Target, the chi subunit of DNA polymerase III from Umboniibacter: MTAVDFYKINDSDPASLSFCALRLACKSWRAGHNTYVHCASEEQAKALLSQLNTLSPHSLVPGYVGPYQAQSTAIAFGFDESHAPVAAAEIMIQVSSNLSKCFSRFARLLELTNTNEEYASAKREAWKFYKSRGYPLRYHEI

Starting design, a 65-residue minibinder: MSEFEKFLELVRKAKREGKIKVDEKNKKLALEIALILQGDDFNDIDDDDDYSEENKKAIMEVFDE

The predicted pose of the binder on its target:
Amino acid sequence: MTAVDFYKINDSDPASLSFCALRLACKSWRAGHNTYVHCASEEQAKALLSQLNTLSPHSLVPGYVGPYQAQSTAIAFGFDESHAPVAAAEIMIQVSSNLSKCFSRFARLLELTNTNEEYASAKREAWKFYKSRGYPLRYHEI
Amino acid sequence: MSEFEKFLELVRKAKREGKIKVDEKNKKLALEIALILQGDDFNDIDDDDDYSEENKKAIMEVFDE
């Protein structure tokens, strides 16, 4: 059963989401996990990958935009439900404010929230959803 | 040459070649990613990072070169 971890960012700037998403993805990748980042749009997925490539020497942390590839160790940045793995997978990082049905295929779901009122409100609704469905929930402040 | 020193040379080369671009807006994230990449003992996503201040200073010095 998917374990759900919420990471609260004490910052309202949209850039705080990019910072946290990339930091968690790099930590997950460095720990040896296949990592999927679910973005709100193609633009966001491309921006996250571009930022990773700008800050990673010699592309040491490899990434791609598009459908998840189970045989790849690179970080996947998806932006559509059809991009998610069709089988059991390891780590999902949810950057989108929307609930995604694909989360249940992952061992762990990392939900991000910050102090932006609209984003935080959507993430509170996500918390209620996971709780009502009986998923294990943990809360982290970063 | 130590593994950390080898890592610093990779960062220097990437910076000289324009393959990484560090500015005041992204410097904090750039440091976090560099520390994650140079570390050998990373057991869990939620583990606190215990990076030496000496290593942080060395990486930041390379960014400022």

The site takes in a target helix bearing F19, R23, C26, K27 and R30, a largely nonpolar stretch from L55 to V61, and strands carrying Y7, I91, R108 and L110. The binder's helix 2 lies against the first two regions, and the acidic loop that follows reaches the strands. All structures and binding effects described here are model predictions, not experimental findings.

## Variant 1: D48->L

D48->L is predicted to be deleterious. Binder D48 sits in the acidic loop with no stable target contact, and with leucine there the complex cannot be placed reliably. Lost contacts do not explain this, though the aspartate may help shape the loop or complement the target's nearby positive charge.

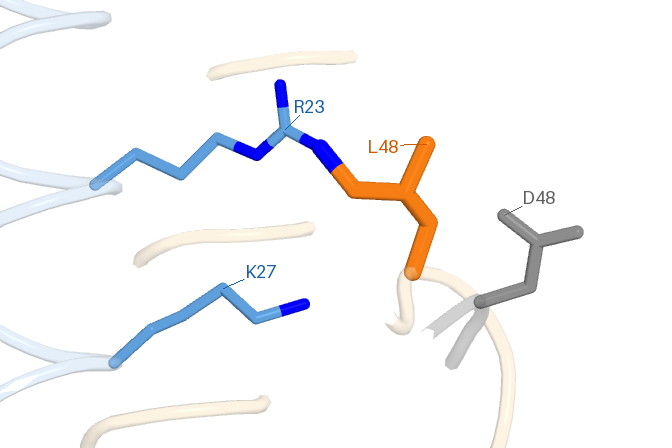
D48->L near target R23 and K27, with the old side chain gray, the new one orange and target residues blue. These views use one predicted model apiece and draw its polar contacts as dashes; the text counts only contacts that most of the models share.

## Variant 2: D44->V

The edit D44->V is predicted to be neutral. The loop gives up a salt bridge to target R108, while the valine rests against target K27 and S28 and makes a backbone hydrogen bond to Y7. Binder I45 shifts from target K27, S28 and I91 toward Y7 and R108. Gains and losses seem to cancel, and D44 stays.

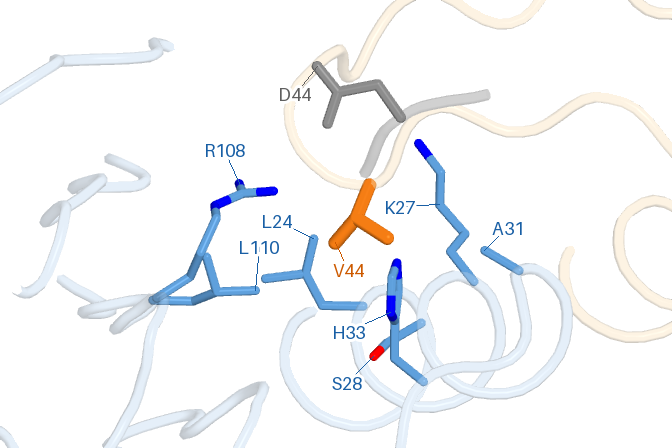
D44->V with target K27, S28 and R108, the old binder overlaid on the new pose.

## Variant 3: V11->D + D49->E

With V11->D + D49->E, the binder is much less likely to bind, by the model. V11, in helix 1, has no steady target contact, whereas loop residue D49 forms salt bridges with target R23 and K27. No dependable pose emerges. A charge at 11 could unsettle the fold, or the longer acid at 49 could fit poorly; the effects cannot be separated.

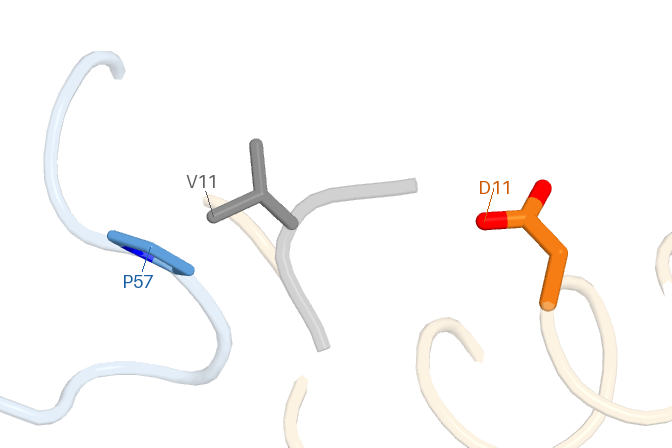
V11->D near target P57, the variant overlaid on the earlier design's pose.

## Variant 4: L29->S + I45->K

L29->S + I45->K is predicted to be deleterious. In the working design, L29 of helix 2 touches target F19 and L55, and loop residue I45 nestles among target S28, I91 and L110. The variant's placement is uncertain. Lysine brings charge to a largely nonpolar spot near target R108, and serine offers little packing surface, so either may contribute.

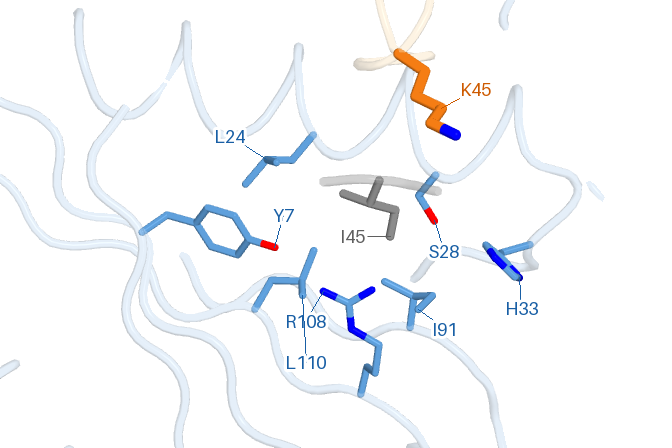
I45->K with target S28, I91, R108 and L110, the variant overlaid on the earlier design's pose.

## Variant 5: E32->Q

By the model, E32->Q makes the design less likely to bind. E32, on helix 2, lies against target F19 and forms a salt bridge with R23. Glutamine has nearly the same shape but no charge, and the model no longer settles on a pose, which suggests that the negative charge matters here.

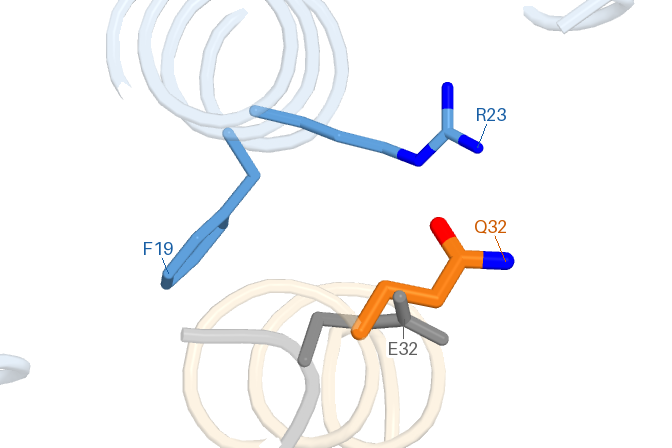
E32->Q beside target F19 and R23.

## Variant 6: I45->N

On its own, I45->N is predicted to be deleterious. The isoleucine packs against target S28, I91 and L110 while its backbone hydrogen-bonds to K27. Asparagine yields no trustworthy pose, probably because a small polar amide is a poor partner for those greasy side chains.

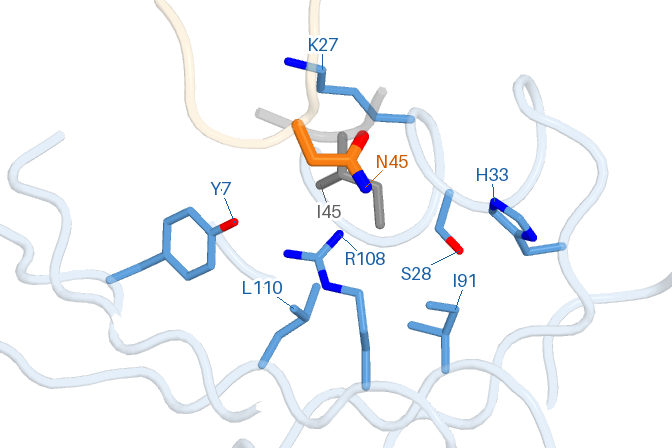
I45->N among target K27, S28, I91 and L110.

## Variant 7: I45->L

The predicted effect of I45->L is neutral. Leucine touches target K27 and S28, but lacks the contacts with I91 and L110 and the backbone hydrogen bond. Set beside asparagine, this suggests that nonpolar character counts for more than exact fit. The working design keeps I45.

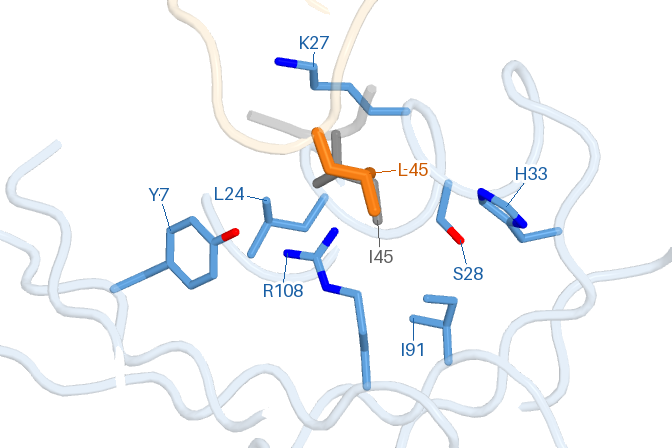
I45->L with target K27, S28 and I91.

## Variant 8: L29->T

L29->T leaves the design about as likely to bind, by the model. The shorter threonine still reaches target F19 but not L55, while binder L37 picks up target W29. Position 29 apparently does not need a large hydrophobic residue. The edit is not carried forward.

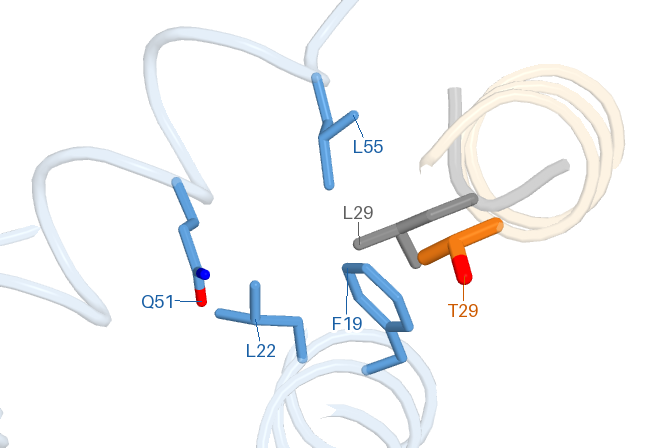
L29->T near target F19 and L55.

## Variant 9: E17->Y + I36->R

Together, E17->Y + I36->R are predicted to be strongly deleterious. E17, in helix 1, has no lasting target contact, but I36 of helix 2 sits against target C26, K27 and R30. The variant cannot be positioned with confidence. An arginine between basic target residues is the likelier culprit, although neither edit is tested alone.

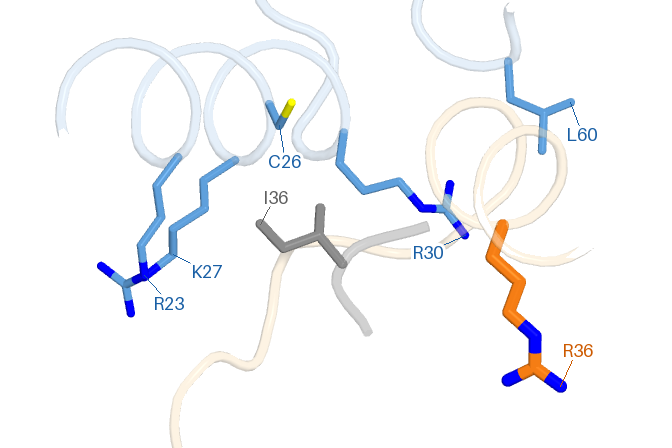
I36->R with target C26, K27 and R30, the variant overlaid on the earlier design's pose.

## Variant 10: L37->A + I45->R

The variant carrying L37->A + I45->R is less likely to bind, by the model. Alanine removes most of the helix 2 side chain that covers target L60 and V61, and arginine puts a charge where I45 meets target I91 and L110. The pose becomes unreliable, and either loss of hydrophobic packing could be responsible.

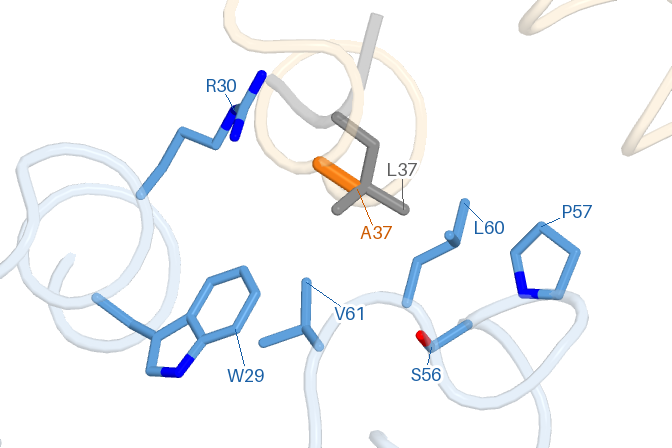
L37->A near target W29, L60 and V61.

## Variant 11: L10->F

L10->F is predicted to be beneficial. L10, in helix 1, only grazes target P57, whereas the phenylalanine packs against L60. Binder L29 also gains a contact with target L22. The larger ring plausibly lets helix 1 cover more of the nonpolar target loop. F10 enters the working design.

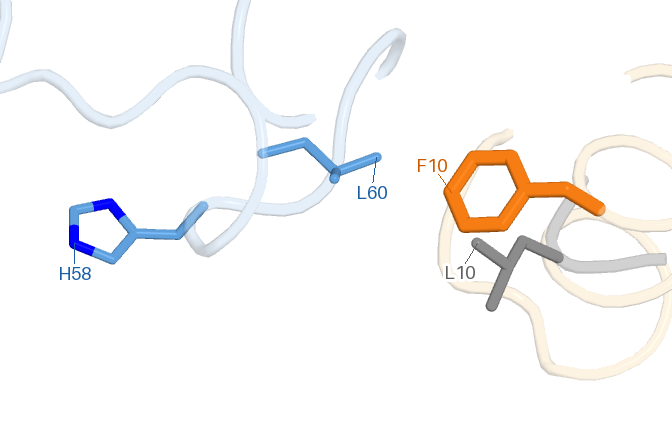
L10->F beside target H58 and L60.

## Variant 12: K28->R

After K28->R, the design is far less likely to bind, by the model. K28, on helix 2, leans on target F19, and with arginine no convincing pose is found. Since the charge is unchanged, the broader guanidinium group may fit badly, but the contacts do not account for so large an effect.

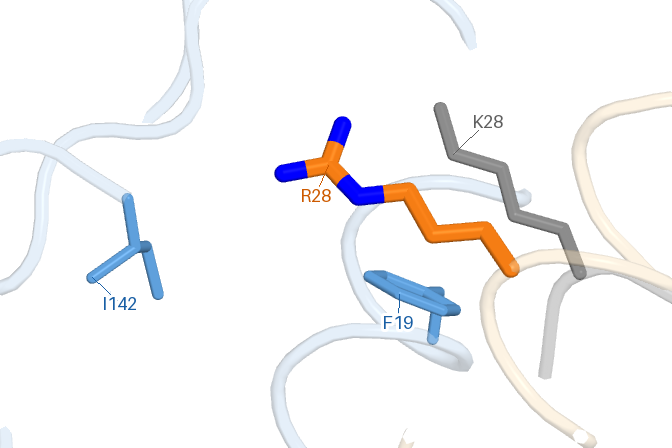
K28->R near target F19 and I142.

## Variant 13: L29->Q

L29->Q is predicted to be strongly beneficial. Glutamine keeps the leucine's contacts with target F19 and L55 and gives up L22. Further along helix 2, binder I33 gains target F19, and L37 gains W29 and a backbone hydrogen bond to R30. Binder I36 lets go of target R30, and E32 stops packing against R23.

The helix appears to settle differently. Glutamine may suit this spot because, unlike threonine, it reaches both F19 and L55 while still offering a polar tip. Q29 joins F10 in the working design.

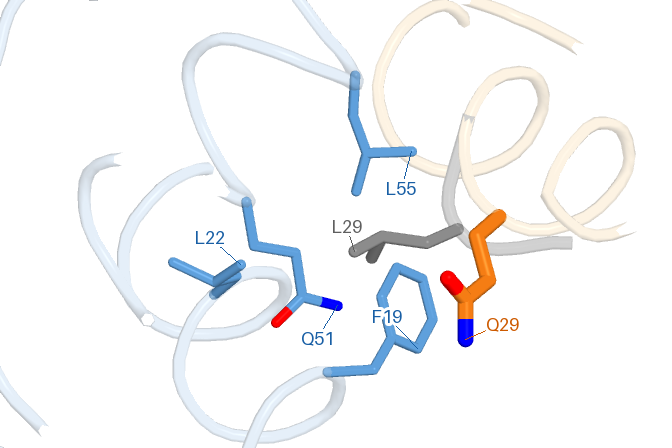
L29->Q with target F19, L22 and L55.

## Variant 14: D48->L

Applied to the design with F10 and Q29, D48->L is predicted to be strongly deleterious. This time the leucine is seen against target R23, L24, K27 and I142, while binder I45 loses target I91. The added contacts bring no predicted benefit. As in variant 1, removing the aspartate may disturb the loop or weaken its attraction to a basic surface.

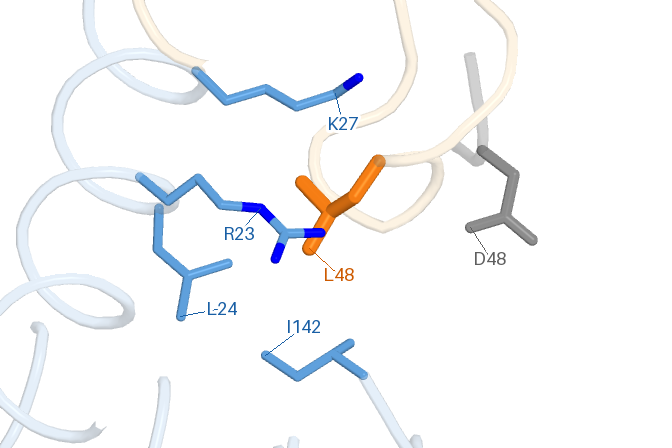
D48->L with target R23, L24, K27 and I142, the old binder overlaid on the new pose.

## Variant 15: F7->M

F7->M makes the binder less likely to bind, by the model. F7, in helix 1, just brushes target L60, and methionine makes no steady contact. The backbone hydrogen bond from binder I45 to target K27 also disappears. The ring may help hold the binder's shape, since its direct contact is so light.

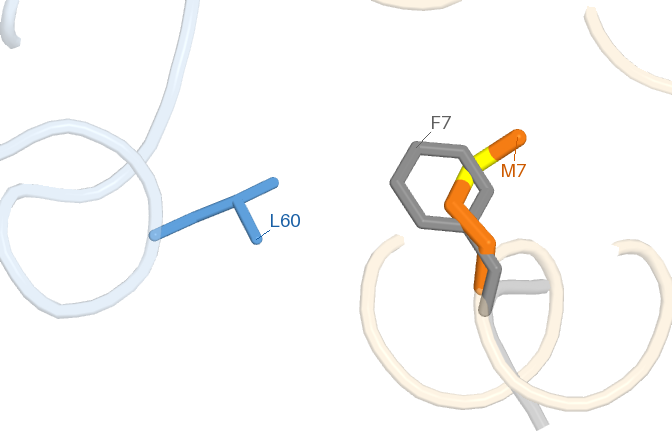
F7->M near target L60.

## Variant 16: I20->M + D41->N

The pair I20->M + D41->N is predicted to be beneficial. Both positions lie in loops. In the working design I20 touches target S56 and P57, and the flexible methionine adds L55. D41 has no stable contact, whereas asparagine lies against target R30. Binder F7 also now packs against target L60. Broader coverage may explain the gain, but neither edit can be credited alone. Both are kept.

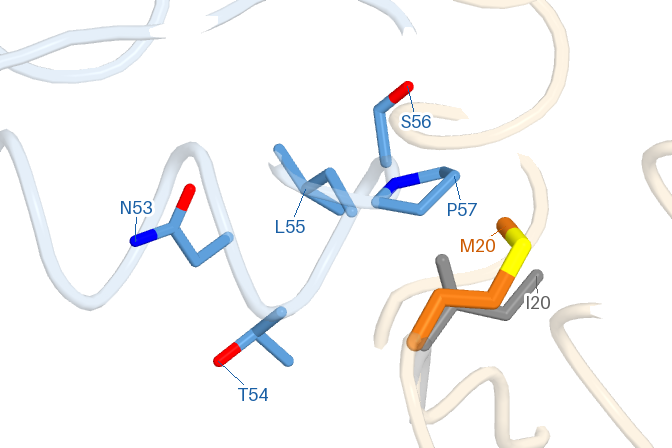
I20->M with target L55, S56 and P57.

## Variant 17: N26->A

With N26->A, the predicted effect is strongly deleterious. N26 sits in the loop just before helix 2 and touches target L55. With alanine, the complex has no well-defined pose. Asparagine often caps the start of a helix, so the edit may cost local structure as well as a contact.

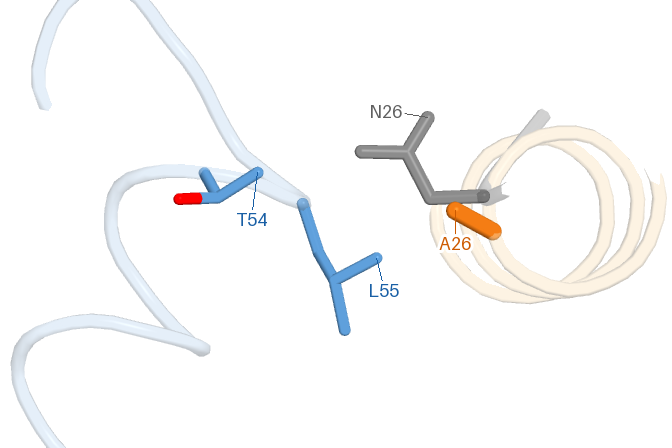
N26->A beside target T54 and L55.

## The final design

The best design carries L10->F + I20->M + L29->Q + D41->N. By the model, it is much more likely to bind than the starting design, and its interface is confidently predicted.

Final sequence: MSEFEKFLEFVRKAKREGKMKVDEKNKKQALEIALILQGDNFNDIDDDDDYSEENKKAIMEVFDE

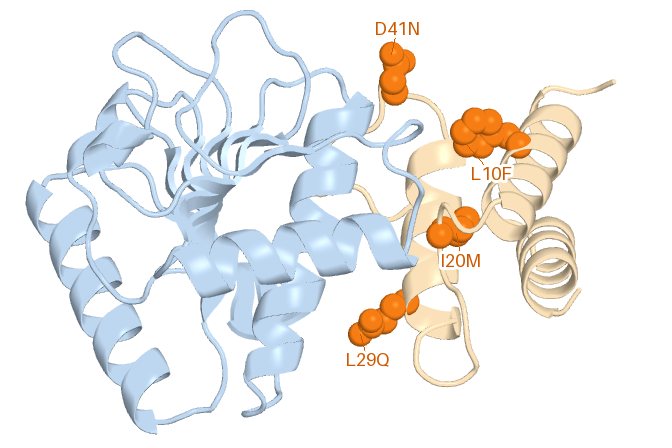
The final complex, with the target pale blue, the binder pale orange and side chains that differ from the start as orange spheres.

## What the target wants

The predictions favor nonpolar cover over target L55, P57, L60 and V61, supplied by aromatic binder residues at 7 and 10 together with M20, I33 and L37. Around target F19 they favor lysine at binder position 28, an acid at 32 and glutamine at 29, with N26 ahead of the helix. Binder I36 covers target C26 and K27, and binder L37, G39 and N41 engage target R30.

In the acidic loop, the model prefers an aliphatic residue at 45, either isoleucine or leucine, and aspartate over leucine at 48. Binder D44 and D46 pair with target R108, though valine is tolerated at 44.

The edits the predictions argue against are asparagine at 45, leucine at 48, methionine at 7, alanine at 26, arginine at 28 and glutamine at 32. Positive charge at 36 or 45 also looks unfavorable, although that evidence comes only from paired edits.